# Designing a nanobody against RelE

The target is the addiction module toxin RelE from the Terrabacteria group, possibly a single domain of it.

Target sequence: MSVTFGKRGCEALLRKHPGLKARVAAAVESQIAHGLFKSKFATTERWEGQPIWECRVNEASAGSVRAAFSVRDGTAAVIYLSPTLQKRAFTAELNRFLRRRP

Starting nanobody, numbered sequentially rather than by an antibody scheme: QVQLVETGGGLVQPGGSLRLSCTASGYTLSEYTSNWVRQAPGKGLEWLSGIMYKGGATYYVDSVKGRFTISRDNAKNTLYLQMNSLQPDDTAVYFCARDDDDDGDDDDKKYWGQGTQVTVSS

Predicted starting complex, target first:
Amino acid sequence: MSVTFGKRGCEALLRKHPGLKARVAAAVESQIAHGLFKSKFATTERWEGQPIWECRVNEASAGSVRAAFSVRDGTAAVIYLSPTLQKRAFTAELNRFLRRRP
Amino acid sequence: QVQLVETGGGLVQPGGSLRLSCTASGYTLSEYTSNWVRQAPGKGLEWLSGIMYKGGATYYVDSVKGRFTISRDNAKNTLYLQMNSLQPDDTAVYFCARDDDDDGDDDDKKYWGQGTQVTVSS
């Protein structure tokens, strides 16, 4: 299993909290290892044709964050990280992020 | 109280078909994303399919694409899984599950049914 991190959606938070990357990767790997049965859709939008899942991740420096990720061919891509924990607010943020062009 | 009750399981020969039903009570089914999940003997739980609350977009795990169809009937408050071309490794307990809007941690709950057994055997 490999977990990649999208630069535009993740870099700012990952730089700010050095331990966060490992914690997000572990949480995403756990979701996938458990067959995604507890995982929830983050949004109605798709990433490269795939559903976008979300999970909440705790890390000592960052506290709690939400991660949006998608799964394709045994690879997970973390698309977006945010300290916004309220589900609907996170989804709104994520949708705005997805609509912006790089 | 939120309740989900699965029905429609049974014994079927390889290549056969079954339609599973999941009747929801205590909430309006179409206001939440709904899922089918299964557990094969001696295996962990596996997400199979979902239908989104908004727009009704559907998703499937690759192993069931083209064979299984998720749908819902809002008048009956019921979720369905039409399963075609069943094979022995589809043998499992099948659960419906509703995504929760709550902002809890990663182990936070979905609402689950009791499950219905599907056995595919000659």

All structures here, and all verdicts on whether an edit helps or harms binding, are computed rather than measured.

## The face around target Phe41 and Arg46

Binder Asn35 only grazes target Phe41. Say we engineer Asn35 to Trp into the binder. Is the prediction a gain, a loss, or no real change in binding?

Result: A loss, so the starting design stays. The variant cannot be placed reliably on the target, perhaps because there is too little room for an indole ring.

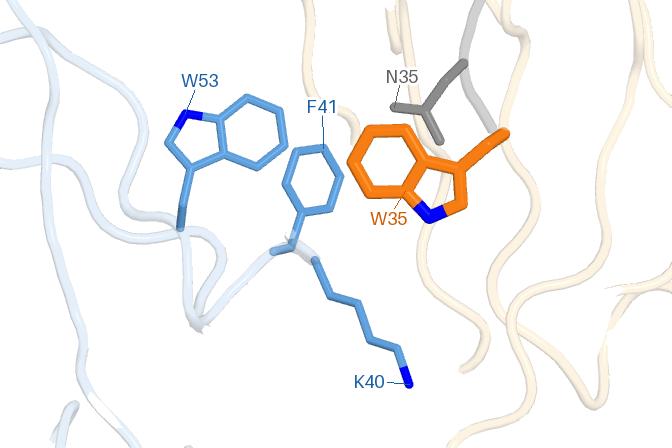
Binder Asn35 to Trp near target Lys40, Phe41 and Trp53, with the old side chain gray, the new one orange and target residues blue. These views use one predicted model apiece and draw its polar contacts as dashes; the text goes by what most predictions agree on, which may be fewer bonds.

In CDR2, binder Tyr59 rests against target Phe41, Arg46 and Pro51. Does the Tyr59 to His variant weaken or strengthen the modelled association?

Result: It strengthens it, and His59 is carried forward. Histidine keeps the same partners, while binder Lys110 gains contact with target Phe37. The smaller ring may fit more comfortably, though the local contacts do not explain the gain.

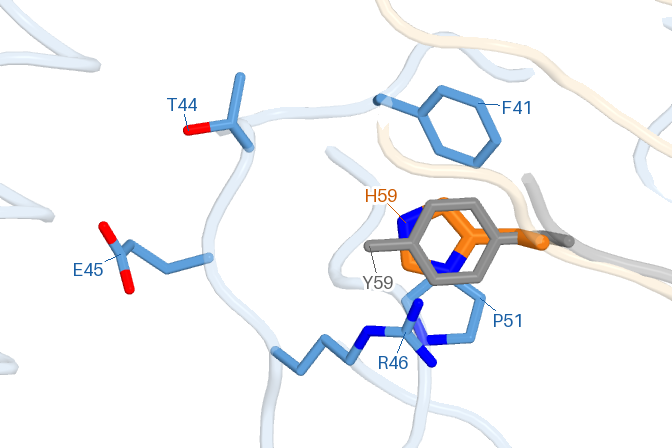
Binder Tyr59 to His, with target Phe41, Arg46 and Pro51.

Binder Thr58 hydrogen-bonds through its backbone to target Arg46. What is the expected affinity change for the Thr58 to Val variant?

Result: None to speak of, and Thr58 stays. Valine has a similar shape and keeps the bond, which needs no particular side chain. A close approach of like charges, binder Asp62 and target Asp73, disappears without evident benefit.

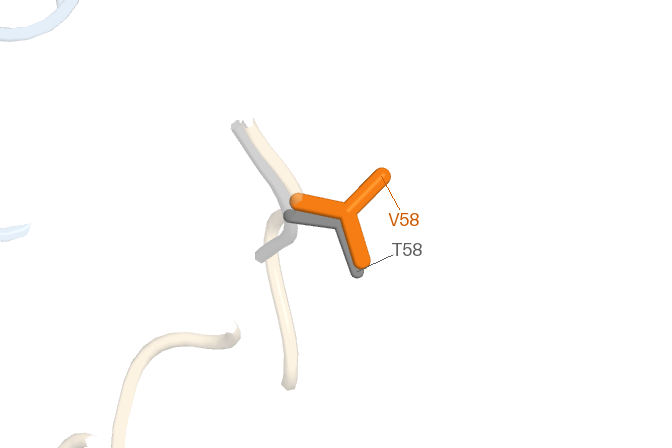
The binder's Thr58 to Val edit.

## CDR2 and the CDR3 stretch near target Lys40

Binder Gly50 lightly brushes target Phe41, and binder Asp99 lies against target Lys40. Say we introduce Gly50 to Phe and Asp99 to Glu together. Gain, loss, or no real change in predicted binding?

Result: A large loss, and neither edit is kept. No dependable binding arrangement emerges. A phenyl ring may crowd the space that glycine leaves open, but the longer acid could also be responsible.

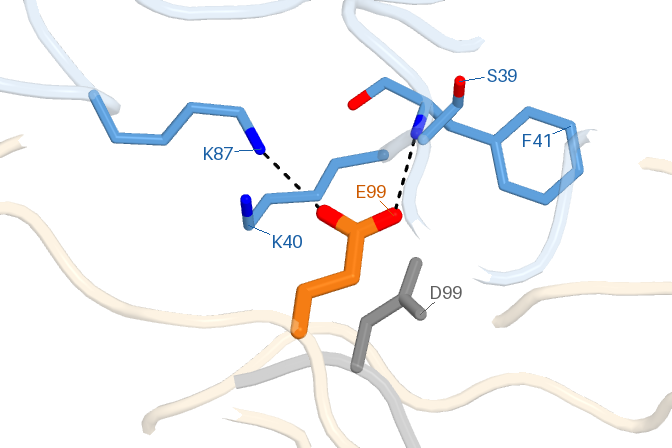
Binder Asp99 to Glu, with target Ser39, Lys40, Phe41 and Lys87.

Neither Tyr53 nor Asp108 of the binder holds a lasting contact with the target. Does combining Tyr53 to Pro with Asp108 to Gln weaken or strengthen the predicted association?

Result: It strengthens it greatly, and both edits join the best design so far. Pro53 has no steady partner and Gln108 only skims target Lys40, but binder Met52 now meets target Thr43, and binder Ala57 meets target Thr44. Proline may reshape CDR2, and glutamine may ease repulsion within the acidic CDR3. Their contributions cannot be separated.

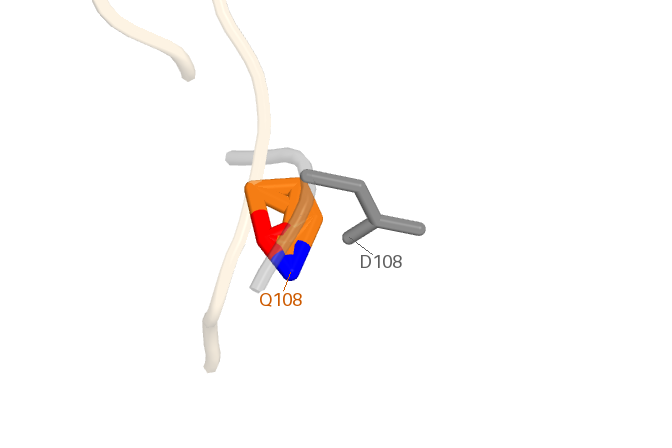
The binder's Asp108 to Gln edit.

In the best design so far, Asp100 makes only marginal contact with target Lys40. What is the expected affinity change for Asp100 to Ser?

Result: A decrease, so Asp100 stays. The Ser100 backbone bonds to target Lys40, and binder Asp102 gains a salt bridge to that lysine and contact with target Lys87. However, binder Val37 leaves target Phe37, binder Trp47 loses its backbone bond to target Gly35, and binder Lys65 nears the similarly charged target Arg46. These framework costs seem to outweigh the loop's gains.

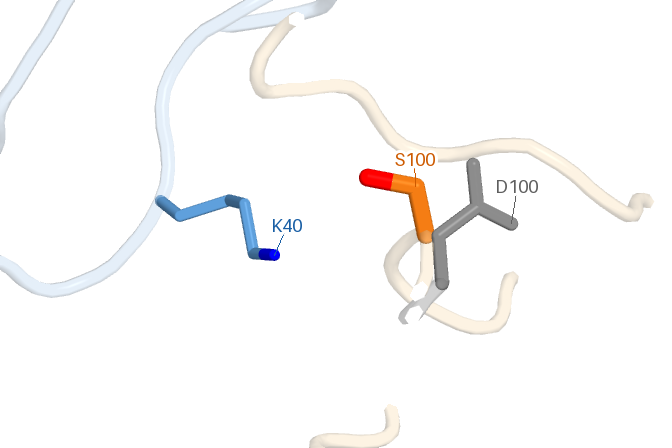
Binder Asp100 to Ser, with target Lys40.

Binder Asp102 also just reaches target Lys40. Say we make the Asp102 to Leu edit. Gain, loss, or no real change in computed binding?

Result: A large loss, and Asp102 is retained. The variant finds no convincing position on the target. A greasy side chain probably suits these charged surroundings less well than an acid does.

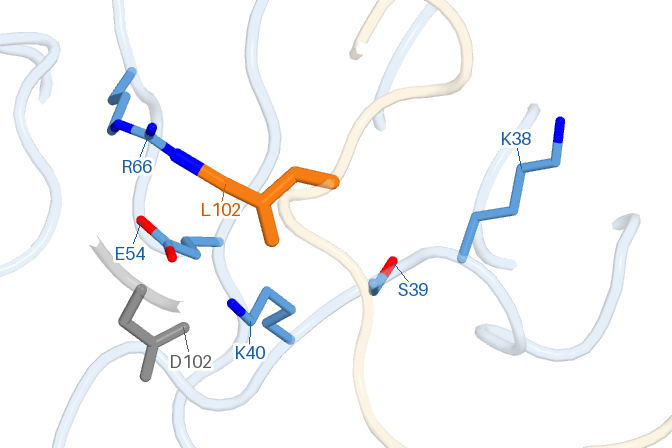
Binder Asp102 to Leu, with the old binder overlaid on the new pose, near target Lys38, Lys40, Glu54 and Arg66.

Binder Lys54 has no consistent target partner, while binder Ala57 sits against target Thr44. Does the variant with Lys54 to Gly and Ala57 to Pro weaken or strengthen the modelled association?

Result: It strengthens it, and both edits are kept. Pro57 stays against target Thr44, and binder His59 gains a hydrogen bond to target Arg46. Glycine's flexibility, proline's rigidity or the removal of a positive charge could each help CDR2 settle, so neither edit alone earns the credit.

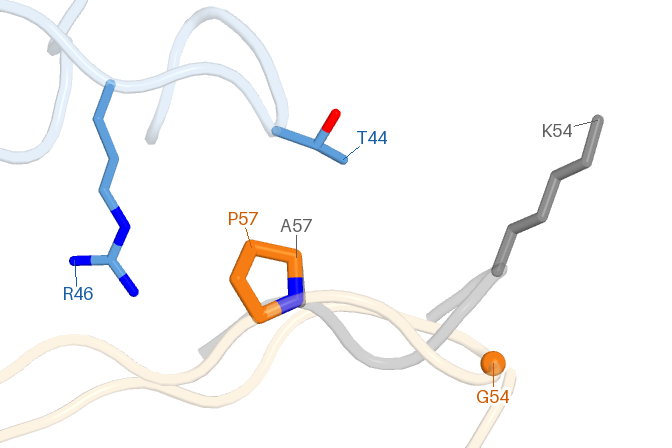
Binder Ala57 to Pro and Lys54 to Gly, with target Thr44 and Arg46.

## The CDR3 tip and target Gln86 to Arg88

Binder Gly104 has only glancing contact with target Arg56, Arg66, Leu85 and Gln86. What is the expected affinity change for the Gly104 to Tyr variant?

Result: An increase, and Tyr104 is carried forward. It packs against target Gln86, and its backbone bonds to target Arg56. Binder Asp103 also settles onto Gln86, while binder Gln108 loses contact with target Lys40. Tyrosine plausibly adds contact surface and steadies a flexible loop.

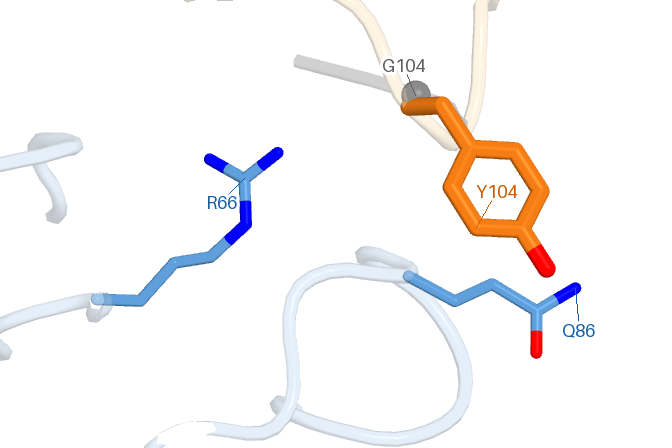
Binder Gly104 to Tyr, with target Arg66 and Gln86.

Binder Asp103 now nestles against target Gln86 and Arg88, forming a salt bridge with the arginine. It also hydrogen-bonds to Gln86 and to the target backbone at Lys87 and Arg88. Say we engineer in Asp103 to Ser. Gain, loss, or no real change in predicted binding?

Result: A large loss, so Asp103 stays. Serine offers only a bond from its backbone to target Arg66. It probably lacks the charge and reach to sustain the network.

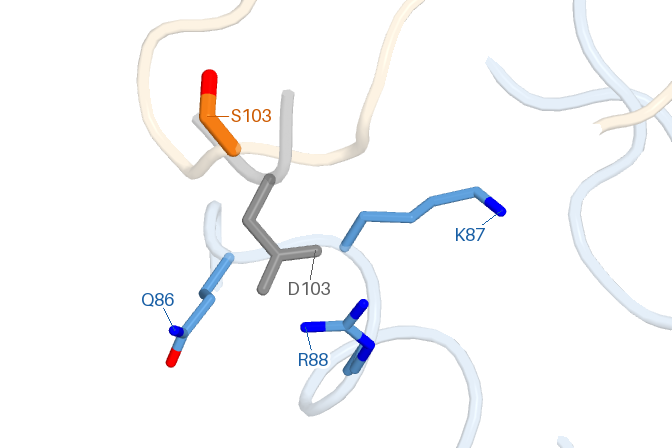
Binder Asp103 to Ser, with target Gln86, Lys87 and Arg88.

Binder Asp103 holds that same network, and the backbone of binder Thr58 bonds to target Arg46. Does pairing Thr58 to Asp with Asp103 to Gln weaken or strengthen the computed association?

Result: It weakens it sharply, and both edits are dropped. Asp58 preserves the backbone bond, but Gln103 merely brushes target Arg66, Leu85 and Lys87. Position 103 is the likelier cause, since glutamine, like serine, lacks the charge, although a cost from Asp58 cannot be excluded.

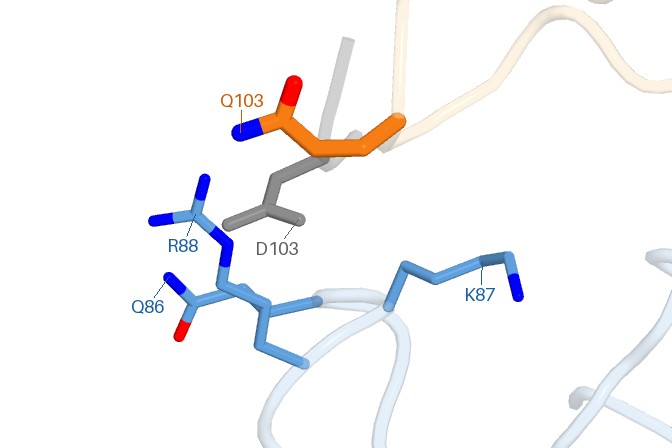
Binder Asp103 to Gln, with target Gln86, Lys87 and Arg88.

Binder Tyr104 contacts target Arg56 and Gln86, while binder Asp107 forms a salt bridge with target Lys40, close to the acidic target Glu54. What affinity change is expected from Tyr104 to Gly with Asp107 to Glu?

Result: A decrease, leaving the best design so far unchanged. Gly104 keeps the backbone bond to target Arg56, but Glu107 has no stable partner, and binder Asp103 loses its hold on target Gln86 and Lys87. This fits a supporting role for tyrosine, though the longer acid may share the blame.

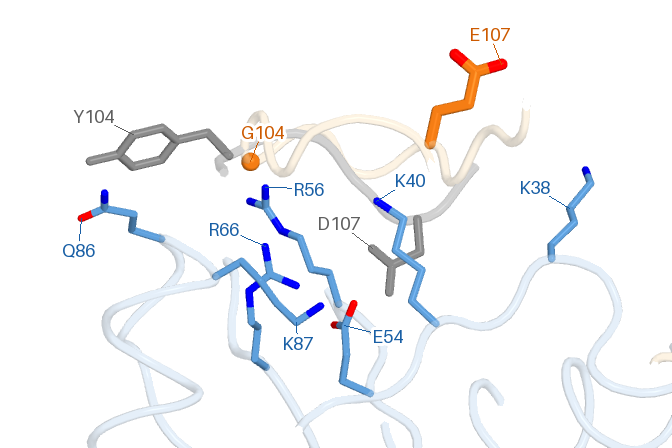
Binder Tyr104 to Gly and Asp107 to Glu, with target Lys40, Glu54, Arg56 and Gln86.

The backbones of binder Asp100 and Asp105 bond to target Lys40 and Arg66, respectively. Say we introduce Asp100 to Asn and Asp105 to Leu. Gain, loss, or no real change in modelled binding?

Result: A large loss, and neither edit is kept. Asn100 hardly reaches target Lys40, and Leu105 makes no lasting contact. Binder Asp107 gains a salt bridge to target Arg66, but binder Asp103 again lets go of target Gln86 and Lys87. Removing these acids may alter the loop's shape and its attraction to a basic surface.

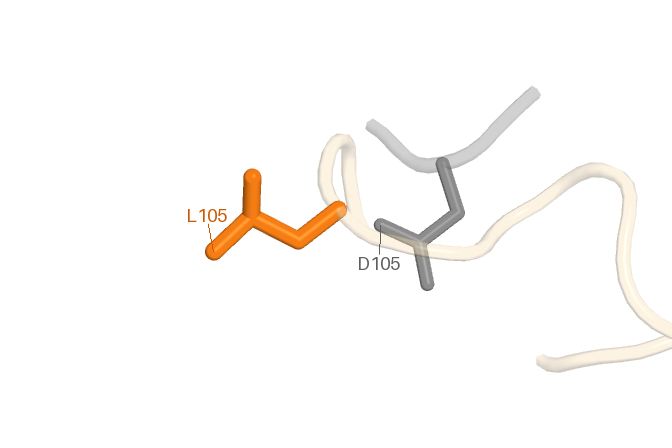
The binder's Asp105 to Leu edit.

## The CDR3 base and target Lys38 and Ser39

Binder Lys110 lies along target Lys38 and hydrogen-bonds to the backbone of target Ser39. Does the Lys110 to Trp variant weaken or strengthen the predicted association?

Result: It weakens it greatly, so Lys110 stays. The modelled complex becomes uncertain. A rigid, bulky ring probably cannot reach the target backbone as a slender lysine does.

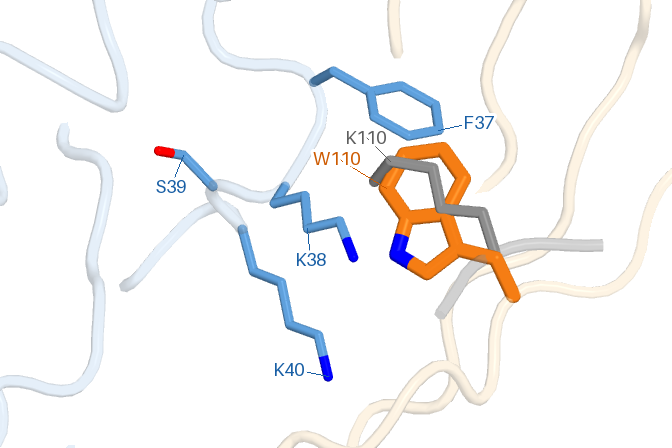
Binder Lys110 to Trp, with target Phe37, Lys38, Ser39 and Lys40.

Starting again from binder Lys110 against target Lys38 and Ser39, what is the expected affinity change for Lys110 to Leu?

Result: A large decrease, and the edit is discarded. Again no trustworthy placement appears. Leucine is smaller than tryptophan, which suggests that the missing charged hydrogen-bond donor matters more than bulk alone.

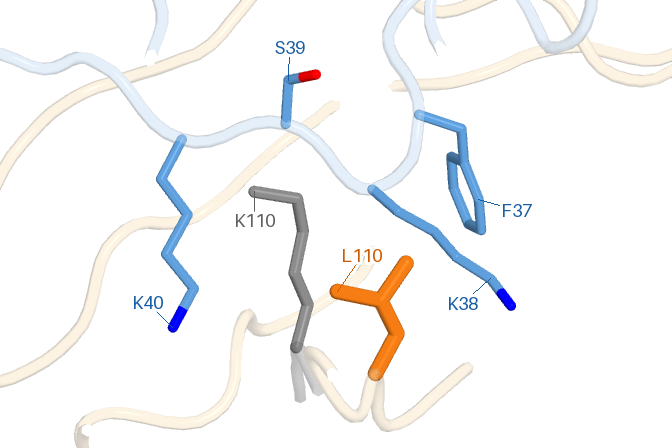
Binder Lys110 to Leu, with target Phe37, Lys38, Ser39 and Lys40.

Binder Tyr104 engages target Arg56 and Gln86, and binder Lys110 engages target Lys38 and Ser39. Say we combine Tyr104 to Gly with Lys110 to Arg. Gain, loss, or no real change in predicted binding?

Result: A loss, and neither edit is adopted. Arg110 rests on target Lys38 and bonds to its backbone. Gly104 scarcely meets target Gln86, and binder Asp103 loses hydrogen bonds to target Gln86, Lys87 and Arg88. The missing tyrosine could account for this, so arginine may be tolerated, but it is not tested alone.

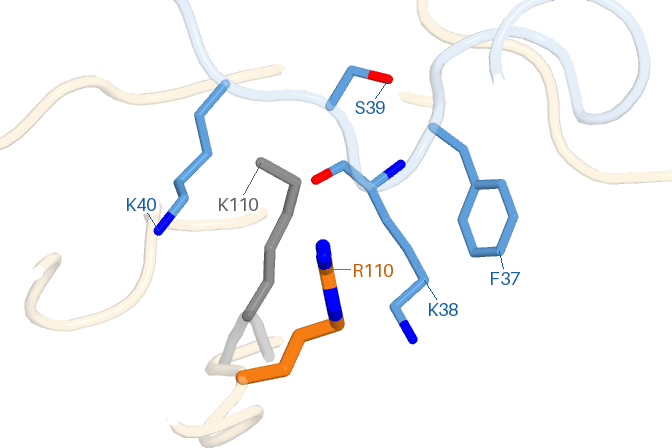
Binder Lys110 to Arg, with target Phe37, Lys38, Ser39 and Lys40.

## The whole interface

The best design overall carries Tyr53 to Pro, Lys54 to Gly, Ala57 to Pro, Tyr59 to His, Gly104 to Tyr and Asp108 to Gln. It is predicted to bind far better than the starting nanobody, with a confidently modelled interface.

Final sequence: QVQLVETGGGLVQPGGSLRLSCTASGYTLSEYTSNWVRQAPGKGLEWLSGIMPGGGPTHYVDSVKGRFTISRDNAKNTLYLQMNSLQPDDTAVYFCARDDDDDYDDDQKKYWGQGTQVTVSS

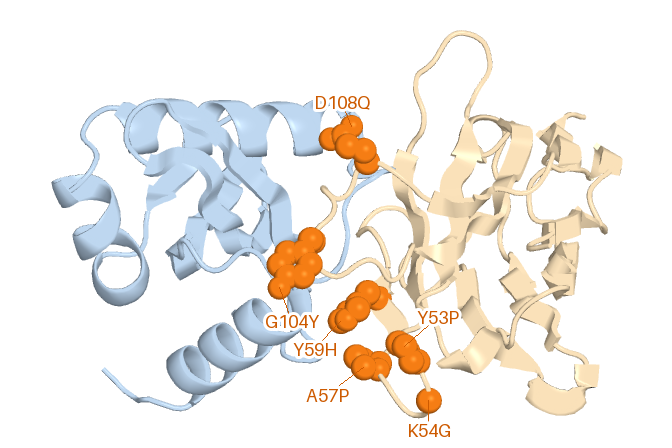
The final complex, with the target pale blue, the binder pale orange and side chains that differ from the start as orange spheres.

The predictions favor a binder that covers the target's exposed aromatic rings. Binder Leu45 and Trp112 supply hydrophobic cover for target Phe37, while binder Thr33, Trp47, Met52 and His59 surround target Phe41. In CDR2, histidine is preferred to tyrosine at 59, beside target Arg46. Pro53, Gly54 and Pro57, like Gln108 in CDR3, are supported only as parts of paired edits.

Against the target's lysines and arginines, the predictions favor a largely acidic CDR3. Binder Asp103 anchors it at target Gln86 to Arg88, apparently braced by the aromatic Tyr104, and binder Asp107 pairs with target Lys40. Binder position 110 appears to need a long, positive hydrogen-bond donor, with lysine the best supported.

In the binder, the predictions argue against neutral replacements for Asp100, Asp102 or Asp103, glycine at 104, hydrophobic residues at 110, and a bulky ring at 35 or possibly 50.